Designing an antibody Fv against a Methanobrevibacter redox-active disulfide protein

The target is a redox-active disulfide protein from Methanobrevibacter: MVYKVEVFTSPTCPHCPGAVRLVEKAKEELGDALDVTIYNTAEAEAMEIARKYHIMYVPTIIIDGEIKFQGAPSYDELMAELK

The starting antibody Fv is: VH: QVQLPESGPRLVKPSETLSLTCSVSGESITAGGNYWTWIRQHPGKGLEWIGNIFPGGTADYSPSLKTRLTISIDTSKNQFYLRLNSATAADTAVYYCAREGYDFLSYRFAQPGMDVWGQGTTVTVSS VL: DIVMTQSPLSLPVTPGEPASISCRSSQSLVNEYGINFLDWYLQKPGQSPQLLIYLASNRASGVPDRFSGSGSGTYFTLKISRVEAEDVGVYYCMQLYNEPFTFGQGTKVEIK

Computed backbone of the complex, before any changes:
């Protein structure tokens, strides 16, 4: 089963690079079990998708269409959602 | 309008735990998506970022303190906390809590940075 | 950790004259969108720090327009166009590019 992981970021978000690195580390560990997409709301298409999810804050991590984290989680917290 | 008074013991013995509370008034601690931050200032020295917490329990810590440090939040009390274990004289400082700006859906100006600060509380670690 | 170095560490000023403080980072603070993650804070004597400038060049709410920030990458400047007596205190730059967020060592601005 493949987890669909979507990370929402913005150009001015200081905590977003950390969230991206955590998800990229998870992708390195879990390989083809994760389908990772990184969105930046500087892009109009990404902003529209964020609105559809009702995202209020960045970083936001969505797993299989559900908001799982607002703010950057710990690696252990992230991996617990991907077991 | 928004105020962040710090409270806790002013004197802590070496090897004991330094515990501080930041009480957020004038807004809900969960409003606006802010990080809630601890910063300290050693006597005669500059500022040191210690760590922060996002409502929902996500905390991040300065690597130099990470093994001794816990930052936690109680949204029902509108407070967040600093707990620093195994205190030494090197932990003597003025401790500030601060509101660390969030980034909202707009990529312009969530105003990242510490835009509201508490008045600071001096903690001395001494026998 | 990103090291922030301020210059000068002490800055005596005459009221009415301009002042300039520099801040240099050990790593670039600009992202791929051209955003520089650099703040300036002022700590007046006996007070908590207050945010002056965020993201290198934006004045925080209520900050007088005599304060301006500039720079990109690894070198940043805070300027006060005409220093007033109320501007004395210690000025800090801070990077928010990578955790742990780190401050410069401070620049003490004082009259005379």
């Amino acid at each position: 089963m493949v987890y669909k992981v979507e990370v929402f970021t913005s150009p001015t978000c200081p905590h977003c690079p950390g969230a991206v690195r955590l998800v990229e580390k998870a992708k390195e560990e879990l390989g083809d079990a994760l389908d990772v997409t990184i969105y930046n709301t500087a892009e109009a298409e990404a902003m529209e998708i964020a609105r559809k999810y009702h995202i209020m804050y960045v970083p936001t991590i969505i797993i299989d269409g559900e908001i799982k984290f607002q703010g950057a989680p710990s690696y252990d917290e992230l991996m617990a959602e991907l077991k | 309008q928004v105020q962040l008074p710090e409270s806790g013991p002013r004197l802590v013995k070496p090897s004991e735990t330094l515990s501080l509370t930041c009480s957020v008034s004038g807004e809900s601690i969960t409003a606006g998506g802010n990080y809630w931050t601890w910063i300290r200032q050693h006597p005669g020295k500059g500022l040191e970022w210690i760590g922060n917490i996002f409502p929902g329990g996500t905390a991040d810590y300065s690597p130099s303190l990470k093994t001794r440090l816990t930052i936690s939040i109680d949204t029902s009390k509108n407070q967040f906390y600093l707990r620093l274990n195994s205190a030494t004289a090197a932990d003597t400082a003025v401790y500030y809590c601060a509101r660390e700006g969030y980034d909202f859906l707009s990529y312009r100006f969530a105003q990242p940075g510490m835009d509201v600060w508490g008045q600071g509380t001096t903690v001395t670690v001494s026998s | 950790d990103i090291v922030m170095t301020q210059s000068p560490l002490s800055l005596p000023v005459t009221p009415g004259e301009p002042a300039s403080i520099s801040c240099r980072s050990s790593q670039s603070l600009v992202n791929e969108y051209g955003i520089n993650f650099l703040d300036w804070y002022l700590q007046k004597p006996g007070q908590s720090p207050q945010l002056l400038i965020y993201l290198a060049s934006n004045r925080a709410s209520g900050v007088p327009d005599r304060f301006s920030g500039s720079g990109s990458g690894t070198y940043f400047t805070l300027k006060i166009s005409r220093v007033e007596a109320e501007d004395v205190g210690v000025y800090y730059c801070m990077q928010l590019y990578n955790e742990p967020f780190t401050f410069g060592q401070g620049t003490k601005v004082e009259i005379k």

Binder residues carry H: or L: for the heavy or light chain, target residues have no prefix, and numbering is sequential along each chain. The site includes the target's Pro11 to His15 stretch and loops around Thr41, Tyr57 and Ala72. The light chain mainly covers the first stretch, while CDR-H3 reaches toward Met56 and CDR-H2 lies beside Gln70 and Pro73.

All structures and binding outcomes here are predicted rather than measured. Each variant is made from, and compared with, the best design so far, called the template.

1. Is H:Tyr107Gly/H:Phe109Ile harmful or helpful? Result: Neither, apparently; predicted binding is about the same, and the template stays. Removing the ring at H:107 in CDR-H3 gives up packing on Pro11 and Ala42, and H:Ile109 only grazes Thr12. H:Asp103 releases Cys13 and Val58, but H:Tyr102 picks up Val58 and H:Phe104 reaches Thr41, which may compensate.

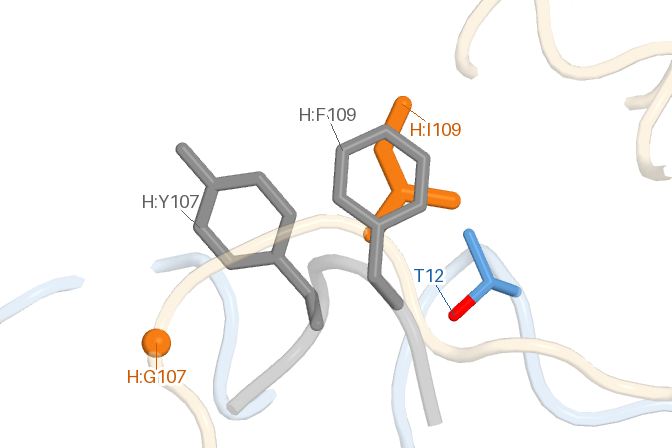
H:Tyr107Gly/H:Phe109Ile near Thr12, with the old binder laid onto the new pose; old side chains are gray, new ones orange and target residues blue. Throughout, dashed lines are the polar contacts of just the one model drawn; some don't hold up in repeat predictions, and the text doesn't count them.

2. Does the H:Gly33Ala/L:Leu96Pro variant bind more tightly than the template? Result: No, it is predicted to bind less tightly and is dropped. In the template, H:Gly33 brushes Tyr57 and L:Leu96 rests against Pro14. Proline might distort CDR-L3, but the variant cannot be placed reliably on the target, so contacts offer no explanation.

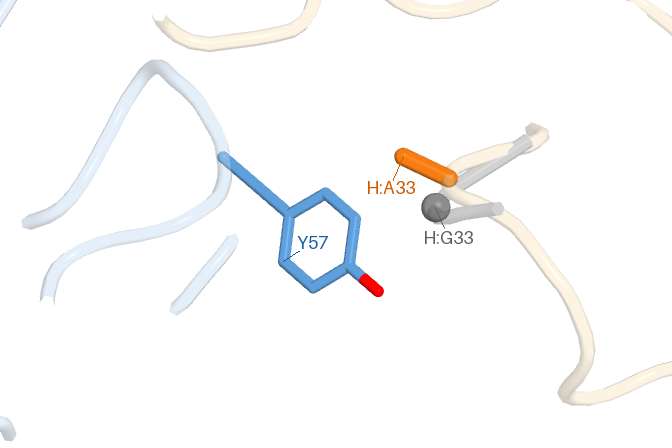
H:Gly33Ala beside target Tyr57.

3. Should I prioritize H:Tyr35Asn/H:Gln111His when choosing which binders to make? Result: Yes; predicted binding rises greatly, and this becomes the template. In CDR-H1, tyrosine lies against His15 and hydrogen-bonds to the Ala72 backbone, whereas the smaller asparagine hydrogen-bonds to His15 and Tyr57. In CDR-H3, H:His111 meets Pro14, where glutamine has no steady partner. The binder shifts, bringing H:Phe54 onto His15 and Ala72. A better polar fit and new ring packing may both contribute.

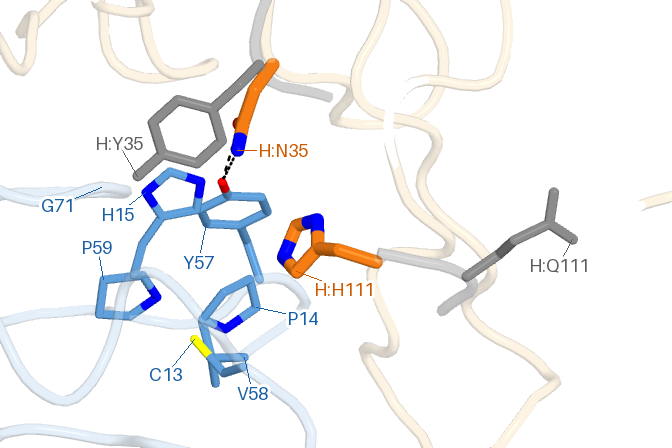
H:Tyr35Asn/H:Gln111His among target residues including Pro14, His15 and Tyr57.

4. Does H:Phe54Tyr/H:Ala59Gly improve complementarity at the interface? Result: No, modelled binding worsens, and the template stays. In CDR-H2, tyrosine hydrogen-bonds to the Val58 backbone and trades His15 and Ala72 for Tyr57 and Gln70. H:59 remains marginal. Neighboring hydrogen bonds to the Gln70 and Ala72 backbones disappear, suggesting that the new bond does not repay the disturbance to the loop.

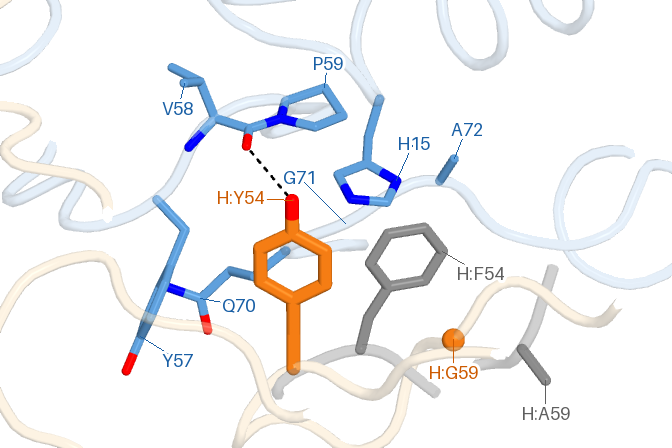
H:Phe54Tyr/H:Ala59Gly near target His15, Tyr57, Val58, Gln70 and Ala72.

5. Is H:Phe54Arg/H:Tyr102Asn harmful or helpful? Result: Very harmful, by prediction, so it is set aside. Arginine touches Tyr57 and Gly71 but lacks the ring's contacts with His15 and Ala72, and CDR-H2 loosens from Gln70 and Pro73. H:Asn102 gains a hydrogen bond to the Val58 backbone. A flexible, charged side chain probably replaces the flat, nonpolar H:Phe54 poorly.

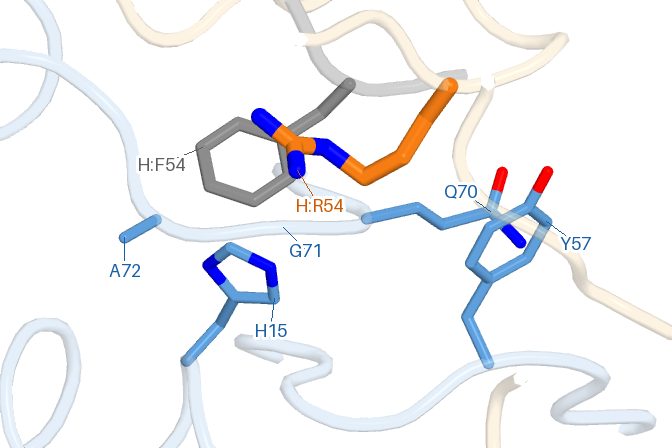
H:Phe54Arg near target His15, Tyr57, Gly71 and Ala72.

6. Does H:His111Gly/L:Tyr97Val bind more tightly than the template? Result: No, computed binding is weaker, and neither substitution is kept. Glycine removes the histidine's packing against Pro14, while valine in CDR-L3 loses a faint touch on Pro17. This fits a useful role for H:His111, although either change could be responsible.

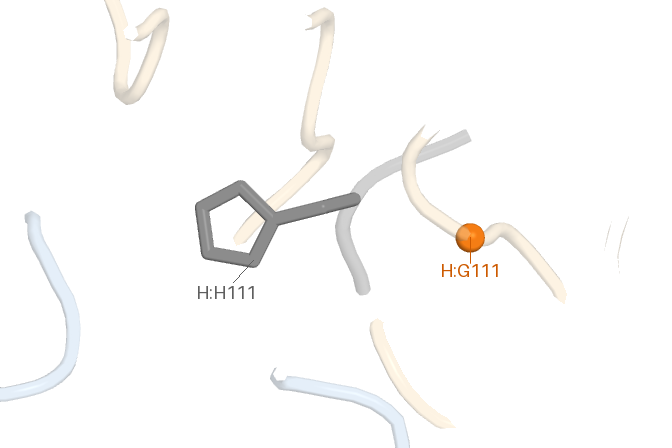
H:His111Gly, with the old binder laid onto the new pose and no target residue close enough to draw.

7. Should I prioritize H:Ala59Lys/L:Leu96Trp? Result: No, deprioritize it; predicted binding falls sharply. Lysine, like alanine, only skims Ala72. Tryptophan keeps leucine's contact with Pro14, but L:Phe101 loses its own, perhaps crowded out by the larger ring. CDR-H2 also exchanges its hydrogen bonds from H:Gly56 to Gln70 and H:Thr58 to Ala72 for a bond from H:Thr58 to Gln70.

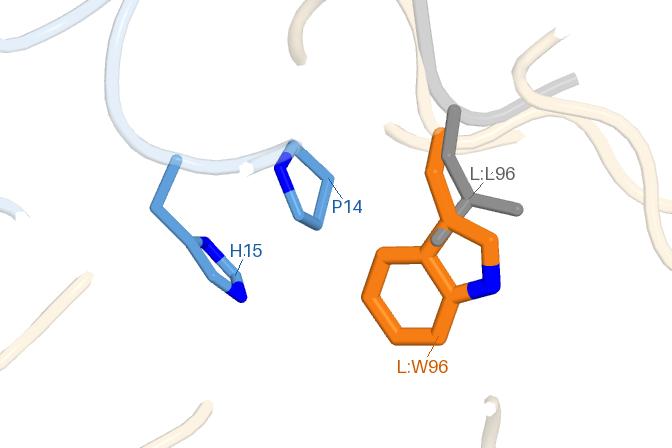
L:Leu96Trp beside target Pro14 and His15.

8. Does H:Gly33Asn/L:Phe37Ser improve complementarity? Result: No, predicted binding is essentially unchanged, and the template stays. Serine in CDR-L1 gives up the ring's packing on Thr12, Cys13 and Pro14. Asparagine in CDR-H1 settles against Tyr57 and hydrogen-bonds to the Met56 backbone. The gain may offset the loss, or both may matter little.

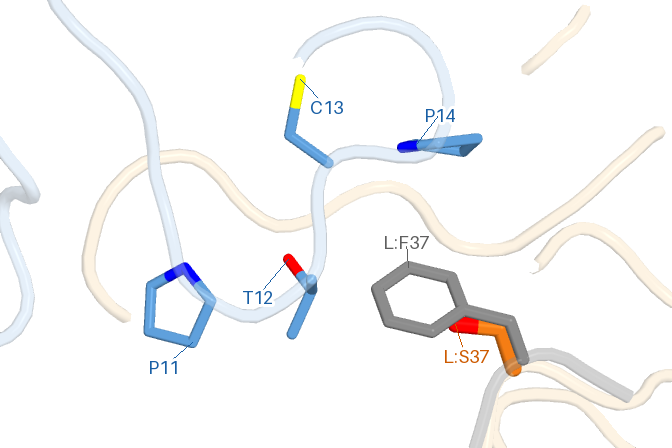
L:Phe37Ser beside target Pro11 through Pro14.

9. Is H:Asp60Ser/H:Phe104Tyr harmful or helpful? Result: Helpful, according to the prediction, and it becomes the template. H:Phe104 contacts only Met56, whereas tyrosine also reaches Thr41, Met47, Ile55 and Val58 and hydrogen-bonds to the Ile55 backbone. A ring with a polar tip plausibly suits this largely hydrophobic patch. H:Ser60 merely grazes Ala72, as aspartate does His15, but removing the charge could also help.

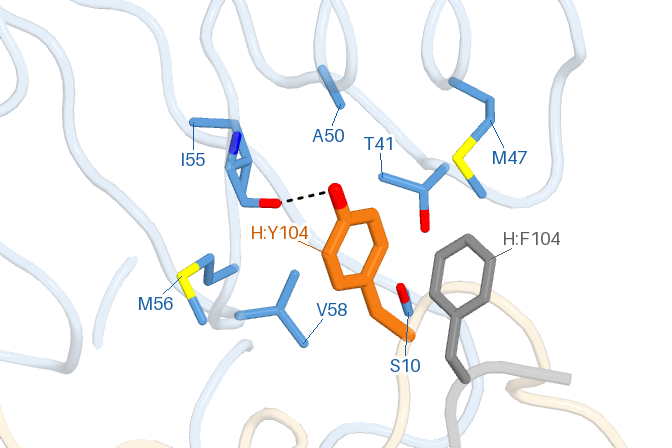
H:Phe104Tyr near target Thr41, Met47, Ile55 and Met56, with the old binder laid onto the new pose.

10. Does H:Leu105Ile/L:Asn98Arg bind more tightly than the template? Result: No, it is expected to bind less tightly and is dropped. The pose shifts, and isoleucine extends leucine's Met47 contact to Thr41 and Ile55 through Tyr57, while H:Phe54 leaves Tyr57 and Gln70. In CDR-L3, a hydrogen bond to Arg21 gives way to a positive charge beside it, which is probably repulsive.

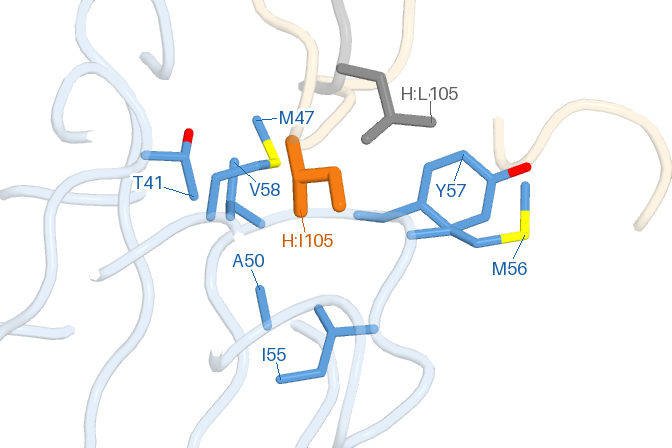
H:Leu105Ile near target Thr41, Met47, Met56 and Tyr57.

11. Should I prioritize H:Leu105Ile/L:Phe101Leu? Result: No, pass it over; modelled binding falls steeply. Isoleucine again gains contacts in a shifted pose, while H:Thr30, H:Phe54 and H:Pro55 release Tyr57. Leucine at L:101 loses the ring's hold on Pro14 and His15. That loss looks costly, but isoleucine appears in both this setback and the previous one and may share the blame.

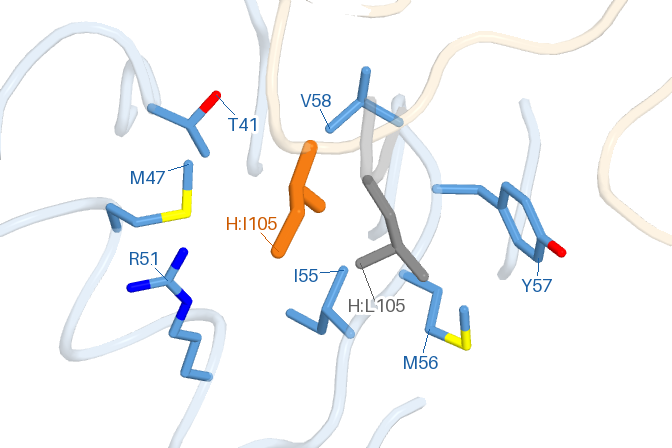
H:Leu105Ile near target Met47 and Ile55 through Val58, with the old binder laid onto the new pose.

12. Does H:Gly56His/H:Tyr104Leu improve the fit to the target? Result: No, predicted binding worsens greatly, and the template stays. Histidine makes fuller contact with Gln70 than glycine does. Leucine remains in the hydrophobic patch but loses Met47 and the hydrogen bond to Ile55, and H:Phe54 leaves Tyr57. Hydrophobicity alone may therefore be insufficient at H:104, though the histidine could also hurt.

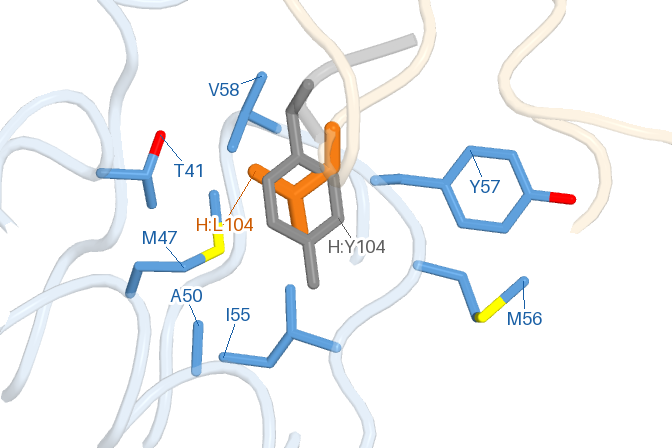
H:Tyr104Leu near target Thr41, Met47, Ile55 and Met56.

13. Is H:Gly56Arg/H:Pro112Gln harmful or helpful? Result: Helpful, apparently; predicted binding improves, making this the template. Arginine lies against Gln70, while H:Gln112, like the proline, has no lasting target contact. Elsewhere, H:Phe109 reaches Phe8, and the backbones of H:Arg108 and H:Gly33 hydrogen-bond to Thr41 and Met56, respectively. Removing proline may let CDR-H3 settle differently. Touching Gln70 seems no guarantee, since histidine at H:56 does that too.

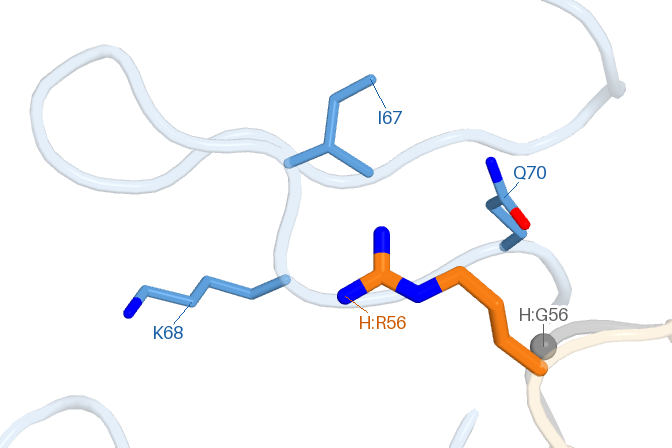
H:Gly56Arg beside target Ile67, Lys68 and Gln70.

14. Does H:Asn34Ser/H:Arg108Gln bind more tightly than the template? Result: No, about as tightly in the prediction, so the template stays. Either residue at H:34 only brushes Tyr57. H:108 hydrogen-bonds to Thr41 through its backbone, which likely explains why glutamine serves as well as arginine.

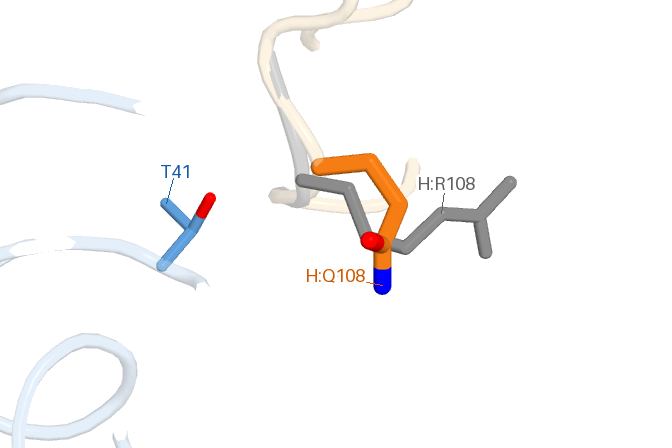
H:Arg108Gln beside target Thr41.

15. Should I prioritize H:Tyr102Phe/L:Tyr33Phe? Result: No particular reason; computed binding holds level, and the template is retained. H:Phe102 keeps Val58 and adds Pro14. L:Phe33 loses the hydrogen bond to Asn40 but still lies against Pro11, Asn40 and Ala42. Both hydroxyls appear dispensable while the rings remain.

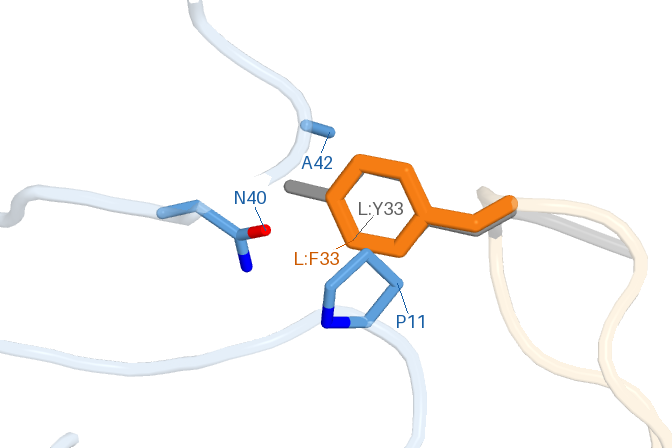
L:Tyr33Phe beside target Pro11, Asn40 and Ala42.

16. Does H:Thr58Arg/L:Leu96Gly improve complementarity? Result: No, predicted binding is far worse, and the variant is dropped. Arginine gains a salt bridge to Glu77 and a backbone hydrogen bond to Gln70, but loses threonine's packing on Gly71 and Ala72, and H:Arg56 leaves Gln70. Glycine at L:96 scarcely reaches Pro14. The new polar bonds seem unable to make up for the lost close packing.

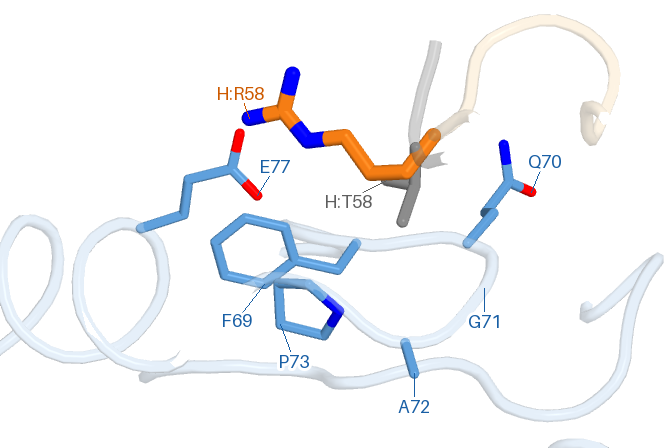
H:Thr58Arg near target Gln70 through Pro73 and Glu77.

17. Is H:Phe109Leu/L:Phe101Trp harmful or helpful? Result: Neither, by prediction, and the template stays. Leucine loses Phe8, Ile55 and Tyr57 but retains Met56, Val58 and its backbone hydrogen bond to Ser10, which may be enough. Tryptophan covers Pro14 and His15 as phenylalanine does. Compared with the earlier leucine at L:101, this suggests that an aromatic face matters there.

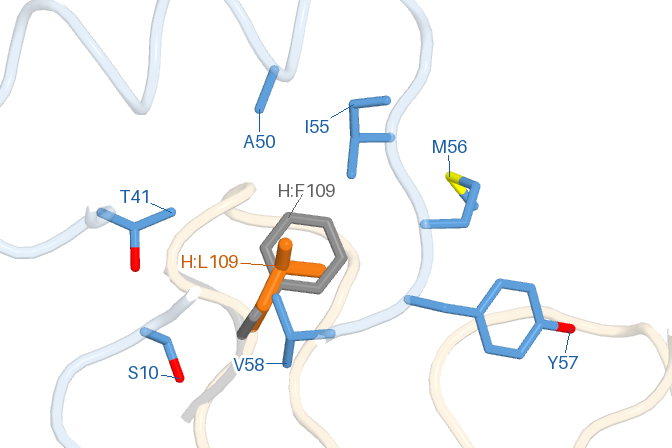
H:Phe109Leu near target Ser10 and Ile55 through Val58.

18. Does H:Pro55Gly/L:Ile35Gln bind more tightly than the template? Result: No, it is predicted to bind far less tightly and is set aside. Glycine gives up most of proline's contact with Tyr57 and may make CDR-H2 floppier. In CDR-L1, polar glutamine keeps Thr12 but loses isoleucine's contact with Pro11. Either loss of nonpolar packing could explain the decline.

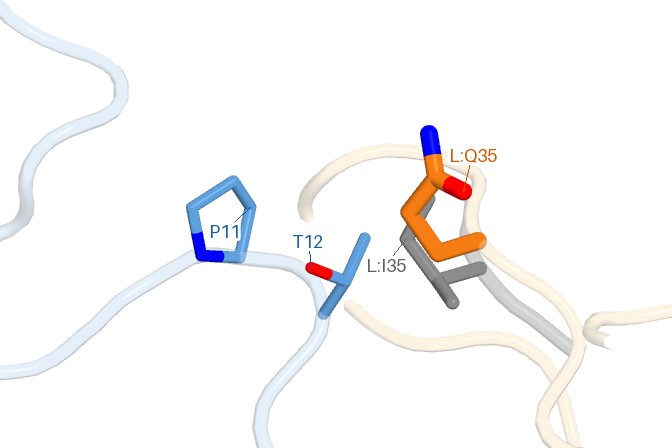
L:Ile35Gln beside target Pro11 and Thr12.

The best design overall is variant 13, which carries H:Tyr35Asn/H:Gly56Arg/H:Asp60Ser/H:Phe104Tyr/H:Gln111His/H:Pro112Gln and the original light chain. Its interface is confidently modelled, and its predicted binding is far better than that of the starting Fv.

Its sequence is: VH: QVQLPESGPRLVKPSETLSLTCSVSGESITAGGNNWTWIRQHPGKGLEWIGNIFPRGTASYSPSLKTRLTISIDTSKNQFYLRLNSATAADTAVYYCAREGYDYLSYRFAHQGMDVWGQGTTVTVSS VL: DIVMTQSPLSLPVTPGEPASISCRSSQSLVNEYGINFLDWYLQKPGQSPQLLIYLASNRASGVPDRFSGSGSGTYFTLKISRVEAEDVGVYYCMQLYNEPFTFGQGTKVEIK

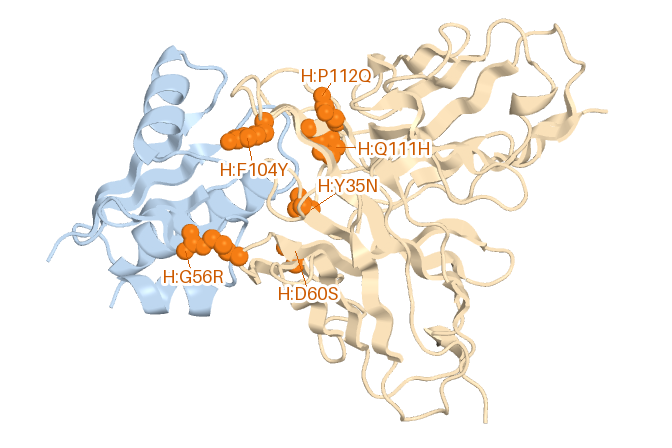
The whole final complex, with the target pale blue, the binder pale orange and side chains that differ from the start as orange spheres.

What does this target want from a binder? Because substitutions come in pairs, each positional preference is an inference. Along Pro11 to His15, the predictions favor close packing: isoleucine at L:35, leucine at L:96, histidine at H:111 and aromatic rings at L:33 and L:101. H:Glu100 and L:Glu99 supply hydrogen bonds to His15, though neither is varied.

Around Tyr57 and Gln70 to Pro73, the predictions favor H:Phe54, H:Pro55 and the compact H:Thr58, with a small polar asparagine at H:35. They also favor H:Tyr104 paired with H:Ser60, and H:Arg56 paired with H:Gln112. In the final model, CDR-H3 shares the hydrophobic patch among its rings: H:Tyr104 on Met56, H:Tyr107 on Met47 and Ala50, and H:Phe109, where leucine is tolerated, on Ile55 through Val58.

The predictions disfavor variants that put a positive charge beside Arg21, replace L:Leu96 with glycine, proline or tryptophan, put isoleucine at H:105, or exchange the ring at L:101 or H:104 for leucine. They also disfavor trading the snug packing of CDR-H2 for a new hydrogen bond or salt bridge.